The target was the ribonuclease P protein component from Thermodesulfobacteriaceae.

Target sequence: MSSLKKEGLSSKERLTLNKDFKRVFKEGKKIWVGRHLLIIYCPNQLGLRRLGLVVSGKIGKAVERNKVKRLLRELFRKNKELFPEGVDLIMIPHPNLKNLSYGELLELVRKNLSSGRNRNLNAEKTFA

Starting nanobody (VHH), numbered sequentially along the chain: EVQLVESGGGLVQAGGSLRLSCVASGIGANVDFMAWYRQPPGNERDWVATIAGDMLLYADSVKGRFTVSRDNAKNTLYLQMNSLEPEDTATYYCWDLIDPIWGQGTLVTVSS

The two are predicted to dock like this:
């Protein structure tokens, strides 16, 4: 029945507006997945999860960047339950993310979300 | 390991300008995925700007007055601050989005 909504992210699930990116950067909680991926997320009031990707040209050529984007979208689409409901998320991959398989990335994400579940990761470093 | 050193702070009168620098050093250091934060006296750290690859975002309070740039050959991130106001008084920090390391900060004091 209507799984034509796709294998891709629907437009409602995409973080697109500059103001929303700014809000997530300003107020969002940060989770580092090893040295491979930064996830920043912030509650919204929309009742659904939205994903924004920040993928630098330093990741590699277009083929490599597209591979990383697809990996991160797949991670989000297939594992929404790992993230709180009603959040805007920004995912920022390190160039070394391309060295991970999907399974390796998923395992690291589960581990780091589990270990950070009950603490404020914004305080991982104090000012010197 | 990456280290960040901010500089360029000082005392400036309202309406003036300053340029802050953040030099990244160490193996793997780069300034491709960086942010500027500031901490006003007695207040919490506040986001100023993010430069992450091609993405460039500014807090509404500084948009049009502050400009982030970088020199990849020198591993240096810059914050050009124009039309400074007393409310811009703070210790300014650069921050690595990928390896979450803070610098020591540089104090900017804007007097009226």
């Amino acid at each position: 029945m209507s799984s034509l909504k796709k294998e891709g992210l629907s437009s409602k699930e995409r973080l697109t507006l500059n103001k929303d990116f700014k809000r997530v950067f300003k107020e969002g909680k940060k989770i580092w997945v090893g040295r491979h991926l930064l996830i920043i997320y912030c509650p919204n009031q929309l009742g659904l999860r939205r994903l924004g990707l920040v993928v630098s040209g330093k990741i590699g050529k277009a083929v490599e960047r597209n591979k990383v984007k697809r990996l991160l979208r797949e991670l989000f689409r297939k594992n929404k339950e790992l993230f709180p409901e009603g959040v805007d998320l920004i995912m920022i991959p390190h160039p070394n993310l391309k060295n991970l398989s999907y399974g390796e990335l998923l395992e690291l994400v589960r581990k780091n979300l589990s270990s950070g579940r009950n603490r404020n990761l914004n305080a991982e470093k104090t000012f010197a | 390991e990456v280290q960040l050193v901010e500089s360029g702070g000082g005392l400036v009168q309202a309406g003036g300008s300053l340029r802050l620098s953040c030099v990244a050093s160490g193996i793997g250091a780069n300034v491709d995925f960086m942010a500027w934060y500031r901490q006003p006296p007695g207040n919490e750290r506040d986001w100023v700007a993010t430069i992450a690859g091609d993405m460039l975002l500014y807090a509404d309070s500084v948009k049009g007055r502050f400009t982030v740039s970088r020199d990849n050959a020198k591993n240096t991130l810059y914050l050009q601050m124009n039309s400074l106001e007393p409310e811009d008084t703070a210790t300014y920090y650069c921050w690595d989005l990928i390896d979450p390391i803070w610098g020591q900060g540089t104090l900017v004091t804007v007097s009226s």

All structures and binding outcomes described here were computed predictions, not measurements.

Trial 1 changed D to Y at position 99, in the binder's CDR3, and predicted binding was essentially unchanged. The aspartate had formed a salt bridge with target R35, whereas the tyrosine rested against that arginine. Contact with the ring may have made up for the lost charge pair, or neither mattered much. The starting design remained the baseline.

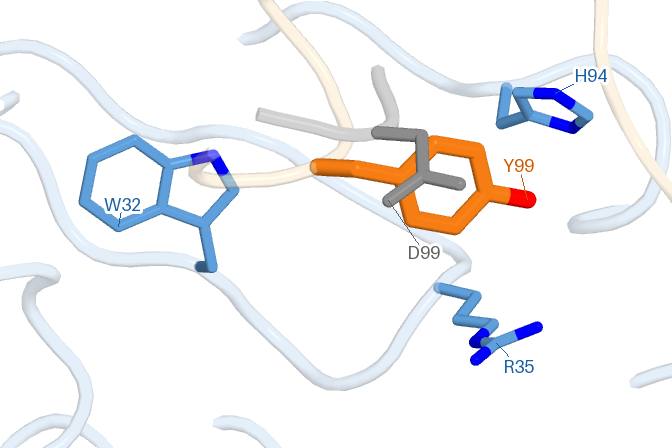
D to Y at binder position 99 near target W32, R35 and H94, with the old side chain gray, the new one orange and target residues blue. In every panel, a dashed line is a polar contact in that particular model; only those that persist from model to model count as bonds in the text.

Trial 2 substituted I to Q at position 101 in CDR3, leaving predicted binding about the same. Neither side chain kept a steady hold on the target. A salt bridge between binder D46 and target K26 disappeared without evident cost, and the substitution was not kept.

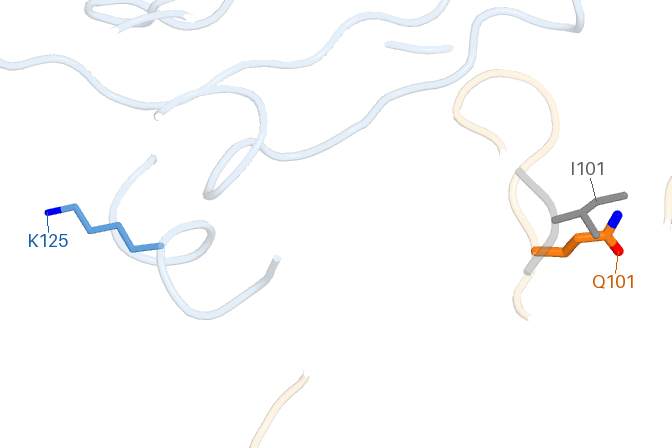
I to Q at binder position 101, with target K125.

Trial 3 combined L to M at position 97 with I to L at position 98, and predicted binding was stronger. In CDR3, L97 had touched target L38 and made a backbone hydrogen bond to target W32. M97 lost that bond but reached target F25 as well as L38, a hydrophobic pair suited to a long, flexible side chain. Binder L98 lay against target H94 as the isoleucine had, and binder F33 gained contact with target V55. Neither substitution could be credited alone, and both entered the baseline.

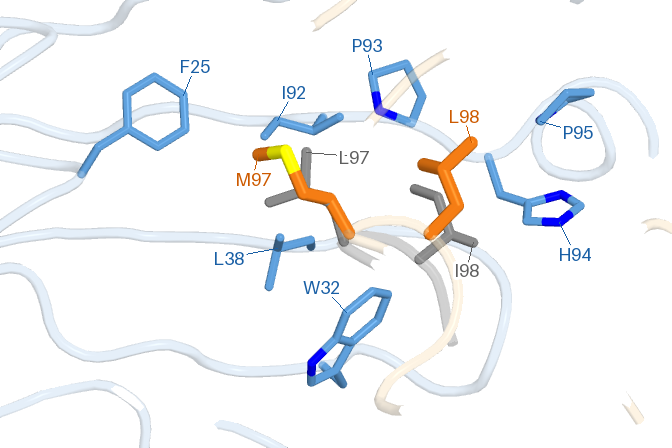
L to M at binder position 97 and I to L at position 98, with target F25, W32, L38 and H94.

Trial 4, F to V at position 33 in CDR1, improved predicted binding. The phenylalanine had spread across target V54, V55, S56 and I92, while the valine met only S56. Next door, binder D32 gained a hydrogen bond to the backbone of target G57, so removing the ring may have let the loop settle into a better position. The salt bridge from binder D46 to target K26 was lost. V33 was carried forward.

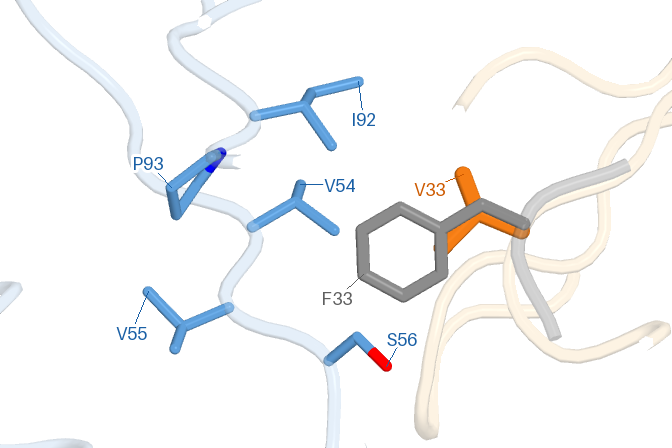
F to V at binder position 33, with target V54, V55, S56 and I92.

In trial 5, Y to W at position 58 in CDR2 made no real difference to predicted binding. Both aromatic residues only grazed target K22, so the larger ring found little to engage. The baseline kept its tyrosine.

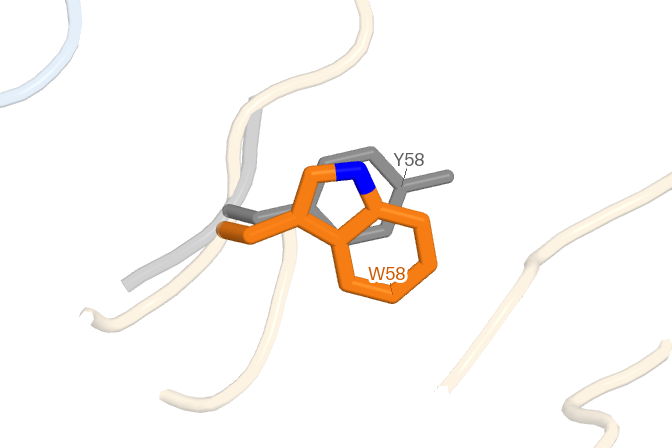
Y to W at binder position 58, with no target residue near enough to be drawn.

Trial 6 changed A to I at position 52 in CDR2 and was inferior by the score. The alanine had sat against target V54. The isoleucine added target F25, and the bridge between binder D46 and target K26 returned. These gains did not explain the decline, although a branched side chain may have been too bulky for the space. A52 stayed.

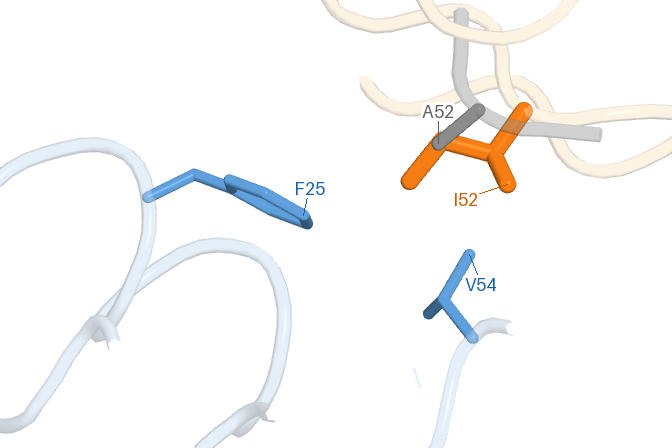
A to I at binder position 52, with target F25 and V54.

With D to W at position 32 in trial 7, predicted binding was weaker. This CDR1 aspartate had made hydrogen bonds to target S56 and the backbone of target G57, and the tryptophan traded them for contact with target K58. An indole cannot accept hydrogen bonds as a carboxylate does, which probably made it a poorer partner for this polar loop. The substitution was dropped.

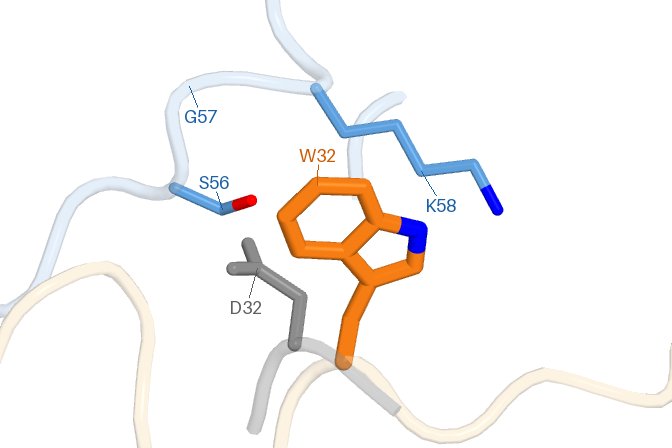
D to W at binder position 32, with target S56, G57 and K58.

Trial 8 repeated D to Y at position 99 on the current baseline, and predicted binding was again unchanged. Here the aspartate only brushed target H94, while the tyrosine leaned on it and formed a hydrogen bond to it. The added contact brought no evident benefit, and D99 was retained.

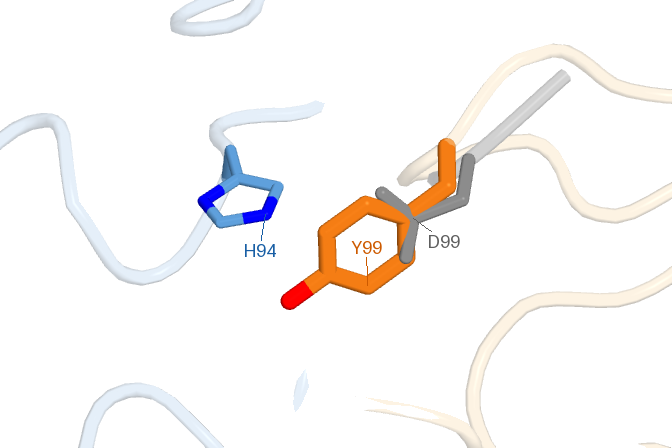
D to Y at binder position 99, with target H94.

Trial 9 substituted N to S at position 30 in CDR1, and the design was superior by the score. Both polar side chains lay against target K58, so the local contacts offered no explanation. Binder D46 regained its salt bridge with target K26, but that bridge had not tracked earlier outcomes. S30 joined the baseline.

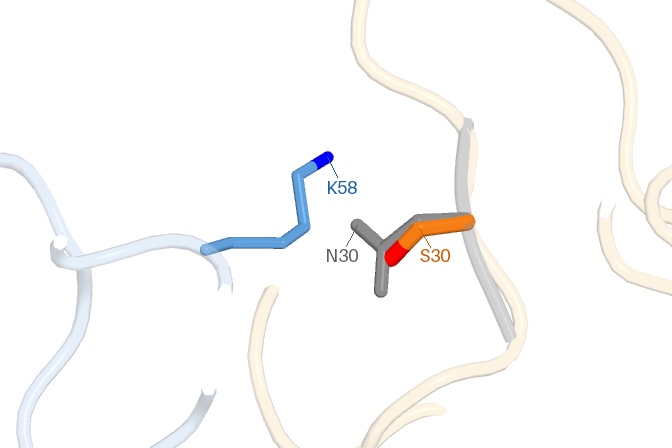
N to S at binder position 30, with target K58.

Trial 10 changed G to P at position 53 in CDR2, and predicted binding was much stronger. The glycine had made no lasting contact, whereas the proline ring pressed against target S56. Nearby, binder M55 gained contact with target F25. Because proline restricts the backbone, it may have both supplied a small contact surface and held CDR2 in a shape that suited the target's hydrophobic patch. This design became the baseline.

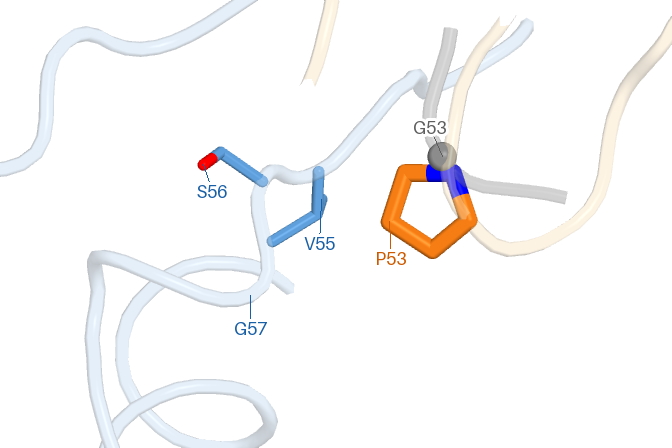
G to P at binder position 53, with target V55, S56 and G57.

Trial 11 paired two reversions, S to N at position 30 and M to L at position 97, and predicted binding held about level. Binder N30 still met target K58, and binder L97 kept target L38 and I92 but no longer reached F25. Elsewhere, binder D32 picked up target K58, and binder L98 lost target P95. Unless their effects cancelled, neither the serine nor the methionine was essential in this setting. The baseline kept both.

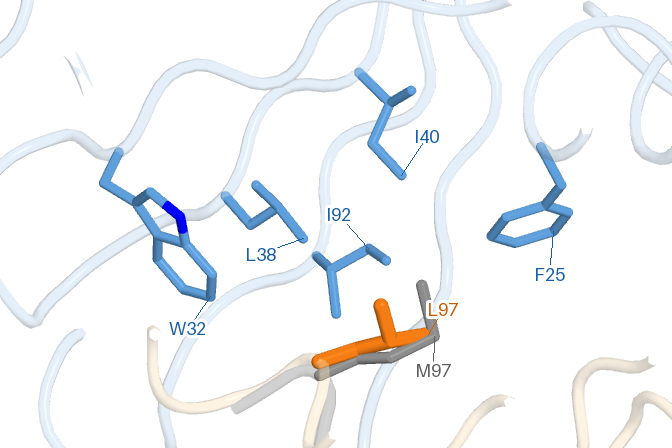
M to L at binder position 97, with target F25, W32, L38, I40 and I92.

In trial 12, G to Y at position 28 in CDR1 was comparable to the baseline by the score. Despite its size, the tyrosine only skimmed target K58, as the glycine had, suggesting a position at the rim of the interface. Binder L57 lost contact with target F21. The substitution was not adopted.

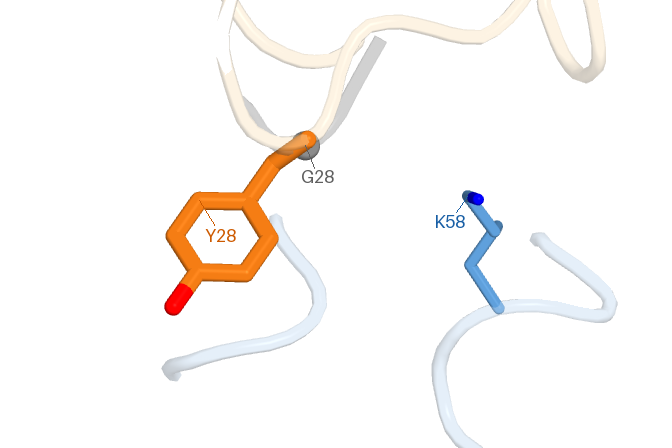
G to Y at binder position 28, with target K58.

Trial 13, L to F at position 98 in CDR3, reduced predicted binding. The leucine had nestled against target S56, H94 and P95, and the phenylalanine kept these while adding target I92 and P93. Its larger, rigid ring may have fitted less comfortably despite touching more of the target. L98 remained in place.

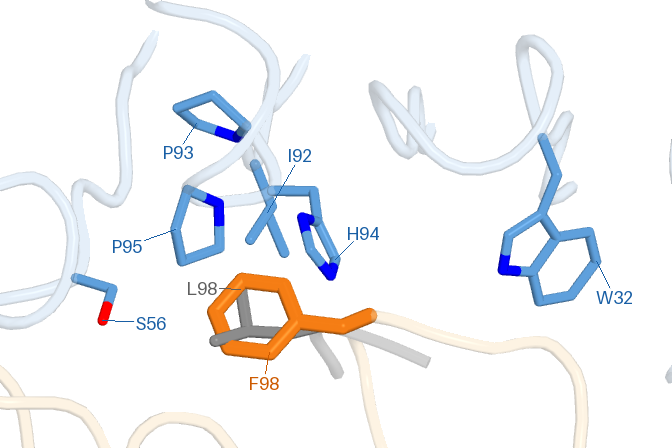
L to F at binder position 98, with target S56, I92, P93, H94 and P95.

Trial 14 changed W to T at position 95 in CDR3, with predicted binding about the same. The tryptophan had rested on target K30 and L38, while the threonine made no stable contact, and binder L98 also lost target P95. These contacts apparently contributed less than the tryptophan's size would suggest. The baseline retained W95.

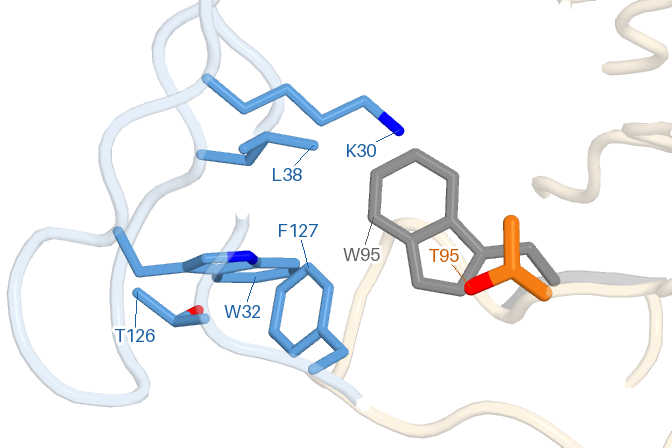
W to T at binder position 95, with target K30, W32, L38 and F127.

Trial 15 tested S to N at position 30 alone, and predicted binding was unchanged. Either residue touched target K58, and contact between binder L98 and target P95 again lapsed. The advantage of serine in trial 9 may therefore have depended on the rest of the design, which had since acquired P53. S30 was kept.

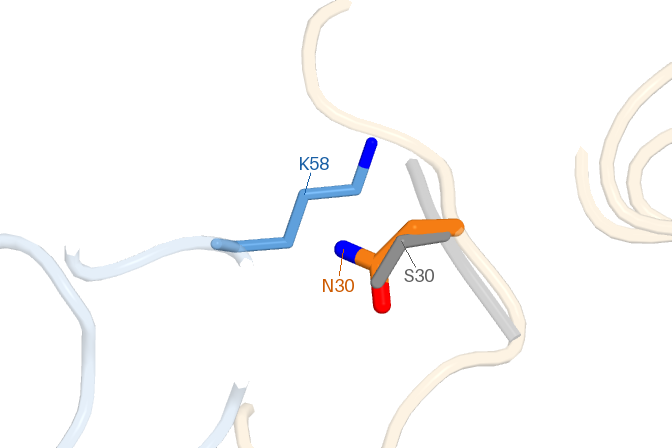
S to N at binder position 30, with target K58.

In trial 16, D to E at position 54 in CDR2 left predicted binding much as it was. Neither acidic side chain engaged the target consistently, so the extra length presumably had nothing to act on. The baseline stayed the same.

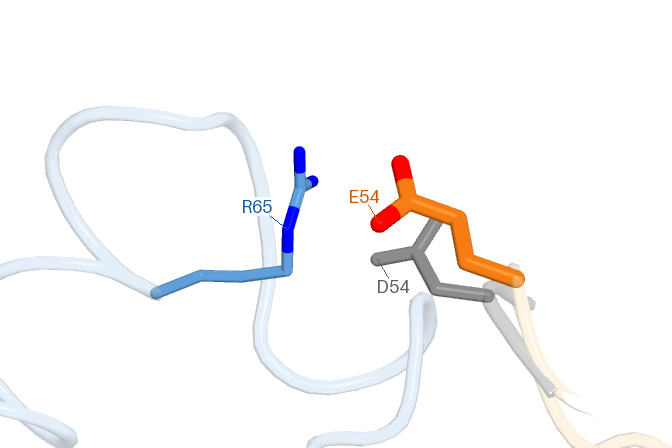
D to E at binder position 54, with target R65.

The best design was the one from trial 10, with far stronger predicted binding than the start and a confidently modelled interface. It carried N to S at position 30, F to V at position 33, G to P at position 53, L to M at position 97 and I to L at position 98.

Final sequence: EVQLVESGGGLVQAGGSLRLSCVASGIGASVDVMAWYRQPPGNERDWVATIAPDMLLYADSVKGRFTVSRDNAKNTLYLQMNSLEPEDTATYYCWDMLDPIWGQGTLVTVSS

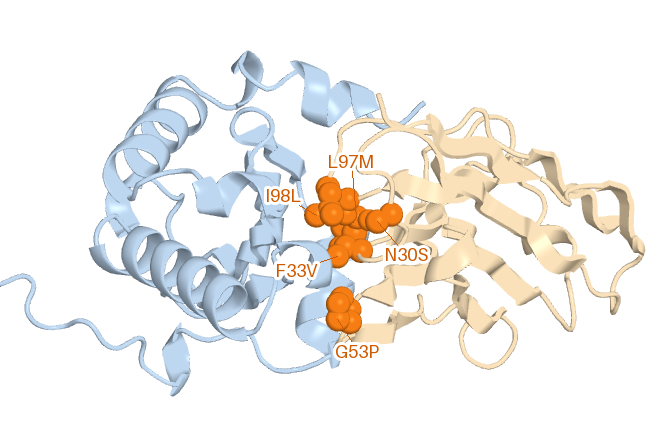
The whole final complex, with the target pale blue, the binder pale orange and side chains that differ from the start as orange spheres.

Overall, the predictions favored compact side chains around the target loop from S56 to K58: a hydrogen-bonding aspartate at binder position 32, valine at 33 and, above all, proline at 53. Serine at binder position 30 helped once but was later interchangeable with asparagine. In CDR3 they favored leucine over phenylalanine at 98, against target S56, H94 and P95, and accepted methionine or leucine at 97, against target L38 and I92.

Much of the remaining modelled interface was never varied. Binder W47, T50, M55 and L57 covered the hydrophobic patch around target F25, and binder D46 and D60 paired with target K26 and K22, respectively. Binder P100 met target W32, while binder R45 and W102 met target F127.

The predictions disfavored extra bulk at established contacts, namely tryptophan at binder position 32, isoleucine at 52 and phenylalanine at 33 or 98. They were indifferent to the substitutions tried at binder positions 28, 54, 58, 95, 99 and 101. Fit appeared to count for more than touching additional target residues.